Substitutions in a nanobody against a pinworm glutathione S-transferase

The target was glutathione S-transferase 1 from the pinworm Enterobius vermicularis. Its binding site spanned strands, loops and a helical stretch near the start of the chain, and the binder was a nanobody of 114 residues. Every structure and outcome described here was computed, not measured.

Target sequence: MPHYKLVYFNIRALGEGIRLLFAYSGTQFEDVRISREEWPNLKPTMPFKQIPILDVDGIIIPQSAAICRYLGKQFGLVPECPIEAALVDAVFDAHKDFYTASAPYLKIVYGYIEGDKDKQLKECAIPARDKYFPGLVQFLKNADSGYLVGKKITWADIYIADHLTTIEECFPNMFDGYPKVKEFCERILEIPQLKKWIQERPKVPY

Starting binder sequence: QVQLVESGGGLVQVGGSLRLSCVVSGSVSNILMIGWYRQAPGKRREMVADIYSNGRIDYAGSVKGRFTISRDNAKKTSYLQMNNVKPEDTGVYYCRLWGAGDYWGQGTQVTVSS

In silico complex, binder last:
């Protein structure tokens, strides 16, 4: 069994989906939560000067998506069918596009930049949601399983359900008009191993 | 130029004890973690123990309760105390320092004999 060390900030954001993959599989890992004071010194040592990274017995895997795909394979959360595996990647890439398009709003709400949050909600975040969520509904409909792809849970189900639920905390009425997306997130996060982690994890703003 | 030099390896009988040392030479600022890793012939390298600047210590499950990691900041040295050694503890032990770089030592051989 490899020794896993996840290095990220003490926030959910891009790291929590990874933590939830460990919780789902029951796999032990070192949950390293670095402080803002530690980050400037650590940053130059990172492959792309970014975190999260996953250290696997001294080998560093950067990029949250790559980490999730690696763990997905290790934990049986990637479909064996190559087309279904590609569809998992596609729905996650669409999720990343949604996150990127929503960033002007999210950066204001999280306090990283100044700006007009009501304007950015209306002009960036809501249009991004309305582009992305219909596709999620169609993925759920096509799979007809309660999951986004195929008949078994994948790493993307866990990551997307967590990240959307986190974003919803600061996105007014995010699920209005999209009850199937809300139901999906709730269904995934009610899985016992995930629910236990969510109940026991550190309480952080986002 | 940062160098890590391990010492204290050698032959030890099953159930015995051995103490490994890792001396850090050169200018290193902002050390986050010092760790010990090992590799047996034909196996992948594995983490053994880590000690962080904030005092956090983690052990691999296979050595917990038997091995102890410590450090002496004044001497720039990390120690791995290996007690109650088993045949599966045989391998090359590497020191790792993670800070203003990711540095590895050349390794020291530990052989556990019956």
């Amino acid at each position: 069994m490899p020794h896993y060390k996840l290095v990220y900030f003490n926030i959910r954001a891009l790291g929590e989906g990874i933590r939830l993959l460990f919780a789902y599989s029951g796999t032990q890992f070192e949950d390293v939560r670095i402080s803002r004071e530690e980050w400037p010194n650590l940053k130059p040592t990172m492959p792309f000067k970014q975190i999260p990274i996953l250290d696997v017995d001294g080998i560093i895997i950067p990029q949250s998506a790559a980490i999730c795909r690696y763990l997905g394979k290790q934990f049986g959360l990637v479909p064996e069918c190559p087309i279904e595996a590609a569809l998992v990647d596609a729905v996650f890439d669409a999720h990343k596009d949604f996150y990127t398009a929503s960033a002007p709003y999210l950066k204001i709400v999280y306090g990283y930049i100044e700006g007009d949050k009501d304007k950015q909600l209306k002009e960036c975040a809501i249009p991004a949601r309305d582009k992305y969520f219909p596709g999620l509904v169609q993925f759920l409909k096509n799979a007809d399983s309660g999951y986004l792809v195929g008949k078994k849970i994948t790493w993307a189900d866990i990551y997307i359900a967590d990240h959307l639920t986190t974003i919803e905390e600061c996105f007014p009425n995010m699920f209005d008009g999209y009850p199937k997306v809300k139901e999906f997130c709730e269904r995934i996060l009610e899985i016992p191993q995930l629910k236990k982690w969510i109940q026991e994890r550190p309480k952080v703003p986002y | 130029q940062v160098q890590l030099v391990e010492s204290g390896g050698g032959l030890v009988q099953v159930g015995g004890s051995l103490r490994l040392s890792c001396v850090v030479s050169g200018s290193v600022s902002n050390i986050l973690m010092i760790g010990w890793y090992r590799q047996a012939p034909g196996k992948r390298r594995e983490m053994v123990a880590d000690i962080y600047s904030n005092g956090r210590i983690d052990y691999a499950g296979s050595v917990k309760g038997r091995f102890t990691i410590s450090r002496d900041n004044a001497k720039k040295t990390s120690y791995l105390q290996m007690n109650n050694v088993k045949p599966e503890d045989t391998g090359v032990y590497y020191c790792r320092l993670w800070g203003a770089g990711d540095y590895w030592g050349q390794g020291t051989q530990v052989t556990v004999s019956s």

Residues are numbered sequentially along each chain, not by an antibody scheme. The site combined charged residues (K5, E30, E38, D55, D57) with hydrophobic ones (V7, V32, L42, M46, I60). In the starting model, the binder's CDR1 met target N41 and L42, CDR2 faced K5, E30 and V32, and CDR3 reached V7, M46, D55 and I60. The framework lay against target H3, D57 and G58. Each design was built on the best design so far and compared with it.

According to the prediction, D to F at position 58 with R to A at position 96 made the binder far worse at holding the target. In CDR2, D58 had lain against the similarly charged target E30, while R96 in CDR3 had formed a salt bridge with target D55. Alanine cannot form that bridge, a plausible cost, although the variant could not be placed reliably enough to tell.

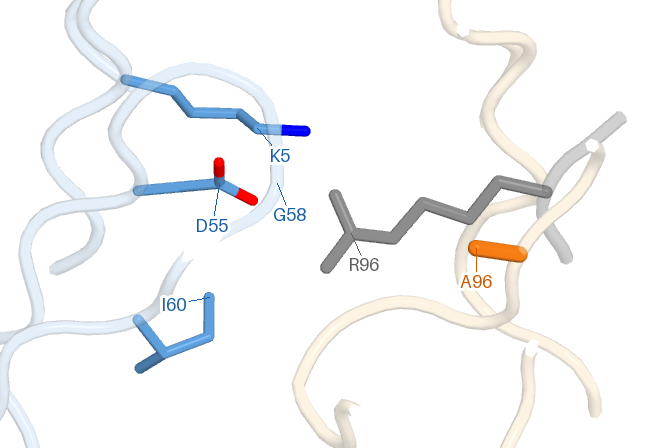
R to A at position 96 near target K5 and D55, with the old side chain gray, the new one orange and target residues blue. Each close-up shows one of several predicted models, with close polar atoms joined by dashes; the discussion ignores those that don't recur across predictions.

Modeling suggested that, upon R to K at position 96 and A to H at position 100, the binder lost much of its affinity. Lysine kept the charge that had paired with target D55, but is shorter than arginine and offers fewer hydrogen bonds. Histidine added bulk where A100 in CDR3 had grazed target T45. With the binding geometry uncertain, either could have been responsible.

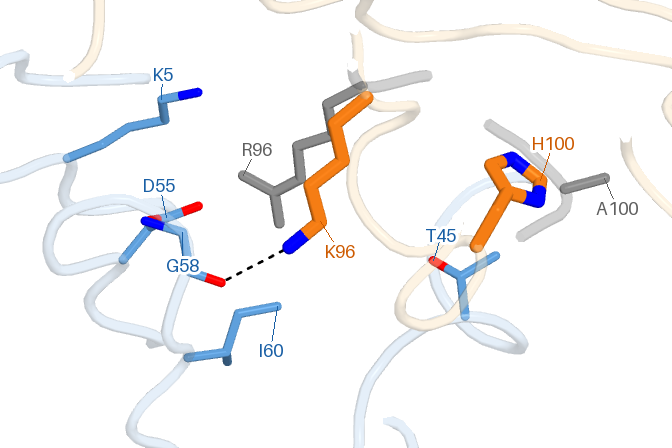
R to K at position 96 and A to H at position 100, with target K5, T45 and D55.

The variant with N to Q at position 30 and Y to P at position 52 showed greatly reduced predicted binding. N30 in CDR1 had hydrogen-bonded to target N41. Y52 in CDR2 had hydrogen-bonded to target K5 and E30 and rested against V32. No dependable complex emerged, but proline could supply neither the reach nor the hydroxyl of tyrosine.

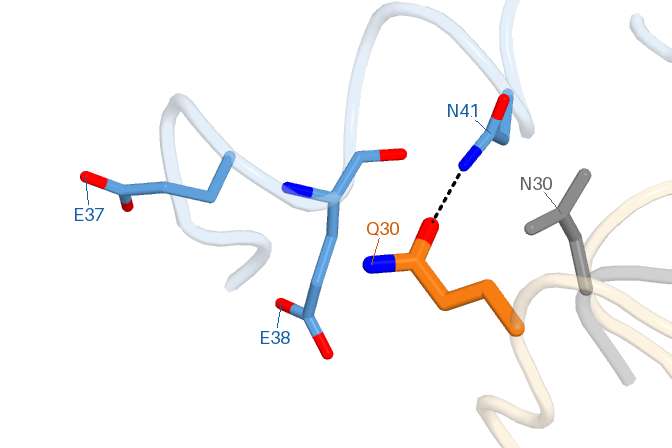
N to Q at position 30, beside target E37, E38 and N41.

Substituting N to G at position 54 and G to A at position 99 left the modeled hold much looser. N54 in CDR2 had made no lasting contact, and G99 in CDR3 had only brushed target N41 and T45, so contacts did not explain the loss. Adding or removing glycine changes the shapes a backbone can adopt, and a loop may have shifted.

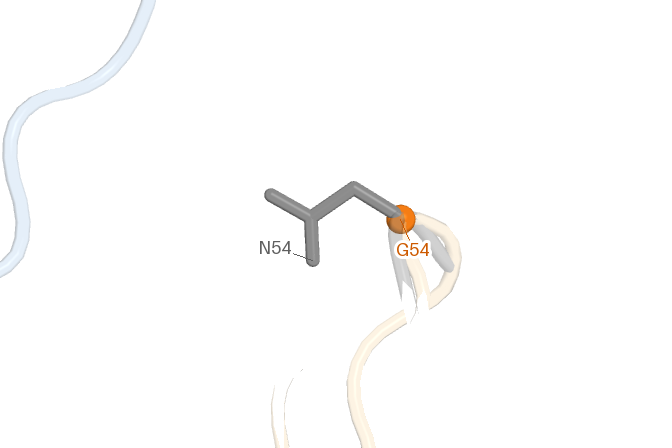
N to G at position 54, overlaid on the earlier pose, with no target residue close enough to draw.

By the prediction, M to Y at position 33 with G to H at position 101 made the binder much poorer at holding the target. M33 in CDR1 had been in faint contact with target K5, and G101 in CDR3 with T45. Both substitutions introduced rigid rings, so crowding was conceivable, but the position of the binder was too uncertain to show it.

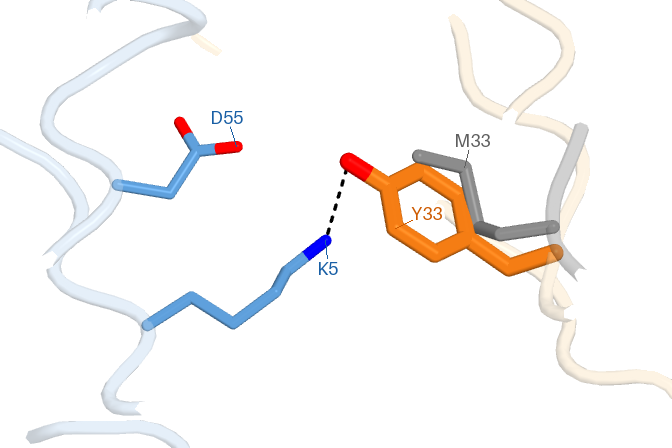
M to Y at position 33, near target K5 and D55.

Upon D to K at position 58 and D to Y at position 102, the binder lost affinity in the model. Lysine might have been expected to complement target E30, while tyrosine replaced a CDR3 residue that had scarcely reached target I60. The complex was poorly defined, and any benefit of reversing the charge could not be separated from the second substitution.

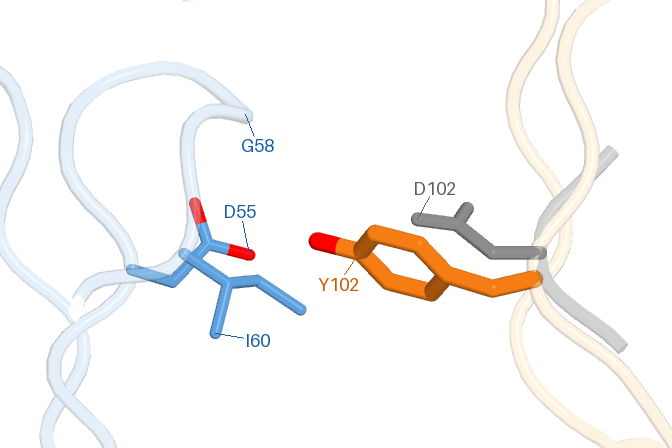
D to Y at position 102, near target D55, G58 and I60.

The design carrying Y to E at position 52 and W to T at position 98 showed sharply reduced computed binding. W98 in CDR3 had covered the hydrophobic target residues V7, M46 and I60, a patch that threonine was probably too small to fill. Glutamate also brought negative charge toward target E30. Both were plausible costs, though no trustworthy arrangement was found.

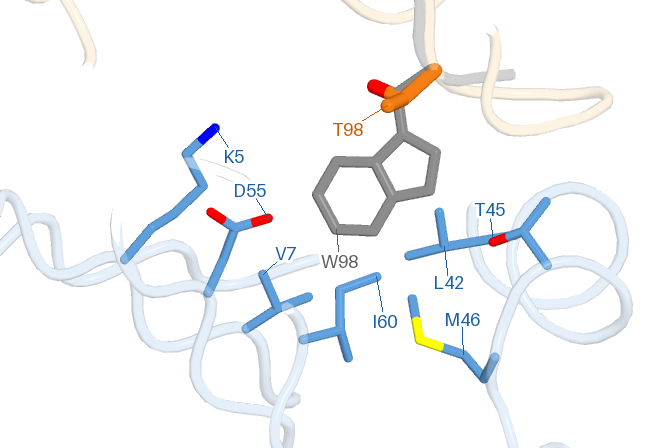
W to T at position 98, overlaid on the earlier pose, with target V7, M46, I60 and their neighbors.

Substituting Y to K at position 52 and A to S at position 100 loosened the predicted hold. Lysine offered a charge complementary to target E30, but gave up the flat ring that had lain against K5, E30 and V32. Serine was a small change near target T45. The binder's placement was again doubtful, leaving the cause open.

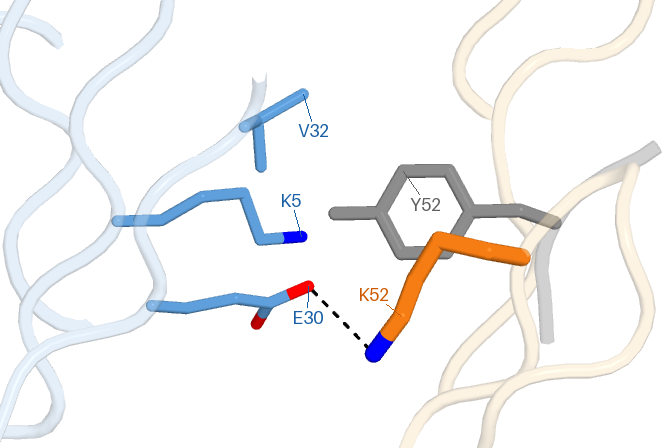
Y to K at position 52, with target K5, E30 and V32.

According to the prediction, N to D at position 30 with D to N at position 50 made the binder far worse at holding the target. D50 in CDR2 had formed a salt bridge with target K5, despite lying near E30. Neutral asparagine would forfeit that bridge, while aspartate altered the partner of target N41. No reliable model was obtained to distinguish the two effects.

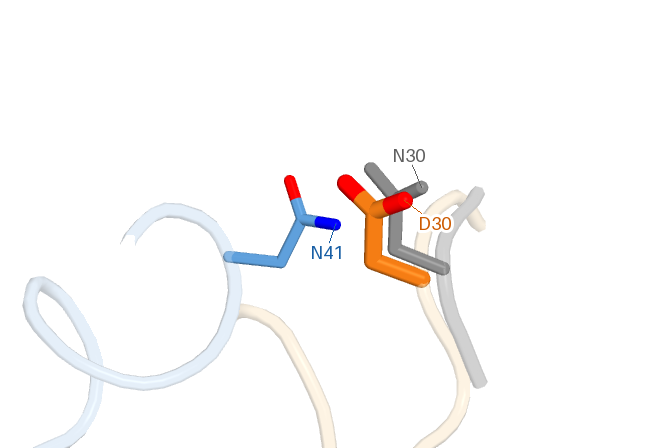
N to D at position 30, overlaid on the earlier pose beside target N41.

Modeling suggested that, upon S to H at position 53 and D to G at position 58, the binder gained affinity. S53 in CDR2 had hardly reached target E38, whereas the longer histidine hydrogen-bonded to it. Glycine made no lasting contact, but removed a negative charge from beside target E30. The new bond and the relieved repulsion may both have helped. This became the best design so far, and both substitutions were carried forward.

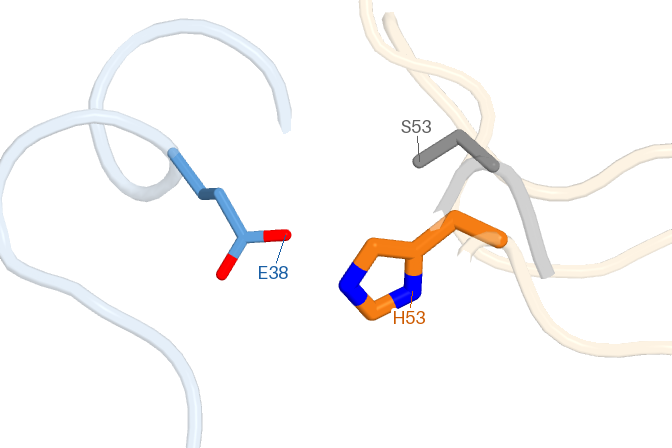
S to H at position 53, with target E38.

The variant with R to Y at position 56 and R to L at position 96 showed far weaker predicted binding. In the best design so far, R56 in CDR2 formed a salt bridge with target E30, and R96 another with D55. The variant could not be positioned with confidence, but removing two positive charges opposite acidic residues was a likely cause.

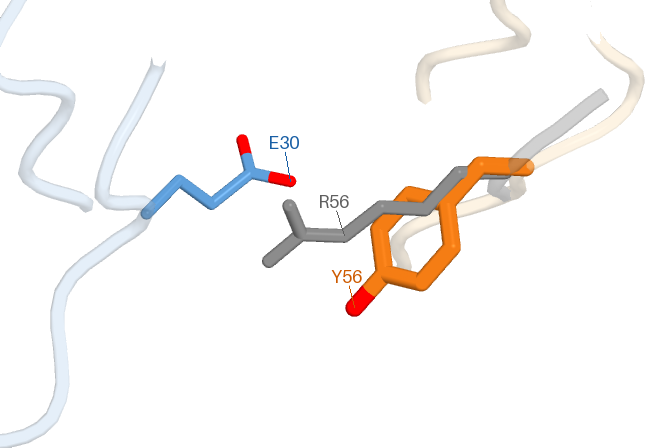
R to Y at position 56, overlaid on the earlier pose beside target E30.

Substituting D to E at positions 50 and 102 left the computed hold much looser. Both charges were preserved, but each side chain grew by one carbon. D50 had paired with target K5 close to E30, so extra length may have spoiled the pairing or increased repulsion. D102 had only skimmed target T45 and I60. The uncertain complex could not confirm this reading.

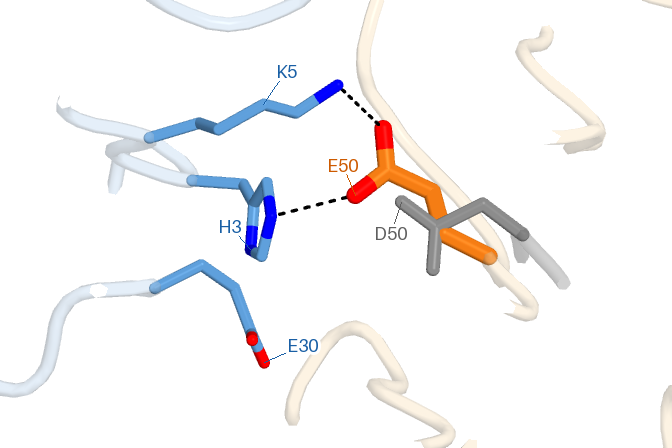
D to E at position 50, with target H3, K5 and E30.

By the prediction, L to P at position 32 with R to K at position 56 made the binder much poorer at holding the target. L32 in CDR1 had nestled against target V32 and L42. Proline would reduce that hydrophobic contact and constrain the loop, and lysine might not reproduce the bridge to target E30. No well-defined complex resulted.

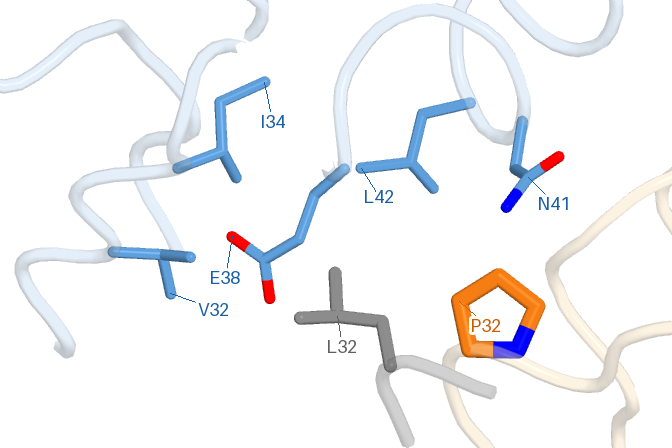
L to P at position 32, with target V32, L42 and neighboring residues.

Upon N to D at position 30 and A to V at position 100, the binder lost modeled affinity. D30 stayed against target N41 and formed a hydrogen bond that N30 lacked in the best design so far. V100, like alanine, only grazed target N41 and T45. Elsewhere, framework Y37 lost contact with target G58. These small changes did not clearly explain the loss, but an added hydrogen bond evidently did not guarantee a gain.

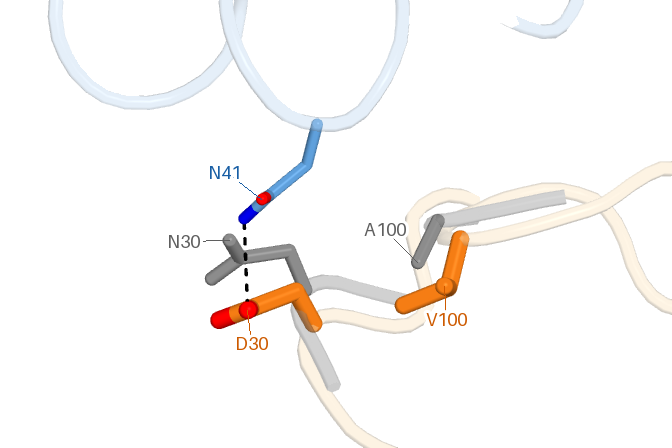
N to D at position 30 and A to V at position 100, with target N41.

The design with S to D at position 29 and L to E at position 32 showed greatly reduced predicted binding. S29 in CDR1 had no lasting partner, whereas L32 had lain against target V32 and L42. Although the binder's orientation was unresolved, burying a carboxylate on that hydrophobic surface, near target E38, would probably be costly.

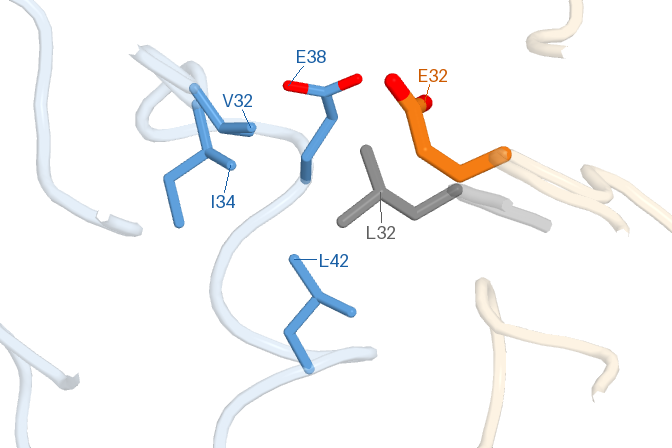
L to E at position 32, with target V32, I34, E38 and L42.

Substituting R to H at position 56 and W to F at position 98 tightened the predicted hold. H56 replaced the salt bridge to target E30 with a hydrogen bond. F98 kept contact with target T45, M46 and I60, but gave up tryptophan's contacts with V7, I53 and D55 and its hydrogen bond to T45. Around it, the binder's L32 moved from target L42 to V7, M33 settled against K5, the G99 backbone bonded to T45, and Y52 lost its bond to K5. The smaller ring may have let the loops seat better, although neither substitution was tested alone. Both were carried forward in the new best design so far.

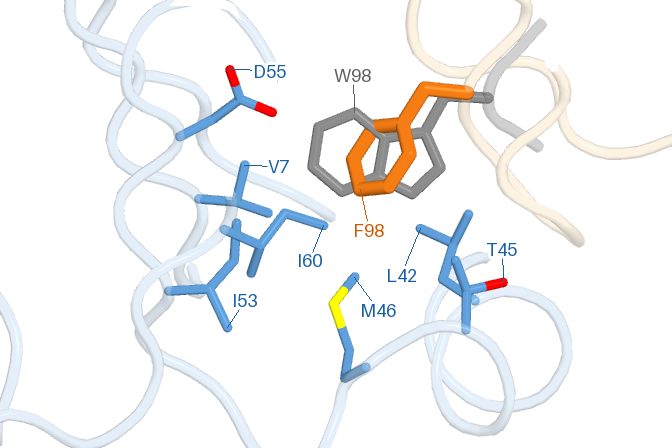
W to F at position 98, with target V7, T45, M46, I60 and their neighbors.

According to the prediction, Y to R at position 52 with H to Y at position 53 made the binder better at holding the target. R52 gave up tyrosine's contacts with target K5 and V32, but formed a salt bridge with E30 and a hydrogen bond to H3. Its longer, branched end may have made pairings that lysine could not. Y53 kept the hydrogen bond to target E38 and also covered V32. The binder's N30 and L32 gained contact with target L42, while L32 left V32, and the bonds from Y37 to target K5 and H56 to E30 disappeared. The two positions seemed to have redistributed their roles, and both substitutions were kept.

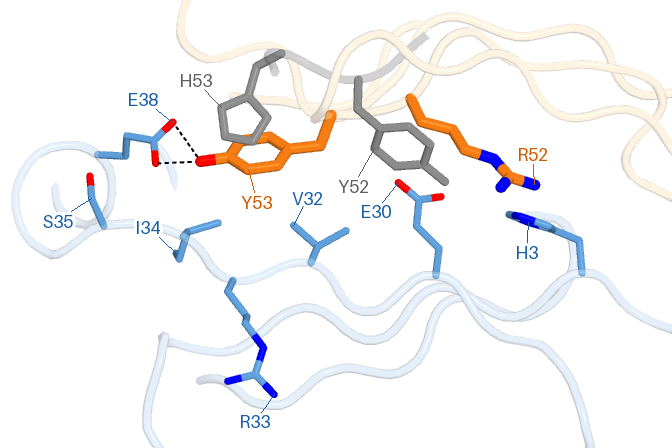
Y to R at position 52 and H to Y at position 53, with target H3, E30, V32 and E38.

That design was the best overall, with a confidently modeled interface and far stronger predicted binding than the start. It carried R52, Y53, H56, G58 and F98.

Final binder sequence: QVQLVESGGGLVQVGGSLRLSCVVSGSVSNILMIGWYRQAPGKRREMVADIRYNGHIGYAGSVKGRFTISRDNAKKTSYLQMNNVKPEDTGVYYCRLFGAGDYWGQGTQVTVSS

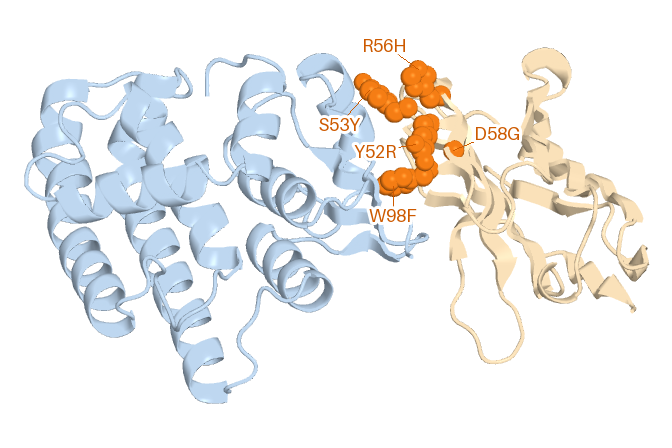
The whole final complex, with the target pale blue, the binder pale orange and side chains that differ from the start as orange spheres.

Taken together, the predictions favored a binder that matched the target's charges and covered its hydrophobic patches. In CDR2, they favored aspartate at position 50 for target K5, arginine at 52 for E30 and H3, and a hydrogen-bonding ring at 53 for E38, with tyrosine also reaching V32. In CDR3, they favored arginine at 96 for target D55, phenylalanine at 98 over M46 and I60, and glycines at 99 and 101, whose backbones bonded to T45. In CDR1, N30 met target N41 and L32 covered V7 and L42. Framework Y37, R44, M47 and W104 completed the interface around target H3, D57 and G58.

The predictions argued against additional negative charge near target E30, charge on the hydrophobic surface facing position 32, proline at 32 or 52, and a small polar residue at 98. Even conservative substitutions at positions 50 and 96 appeared only in designs predicted to bind far worse. Because substitutions were always made in pairs, each of these preferences remains an inference.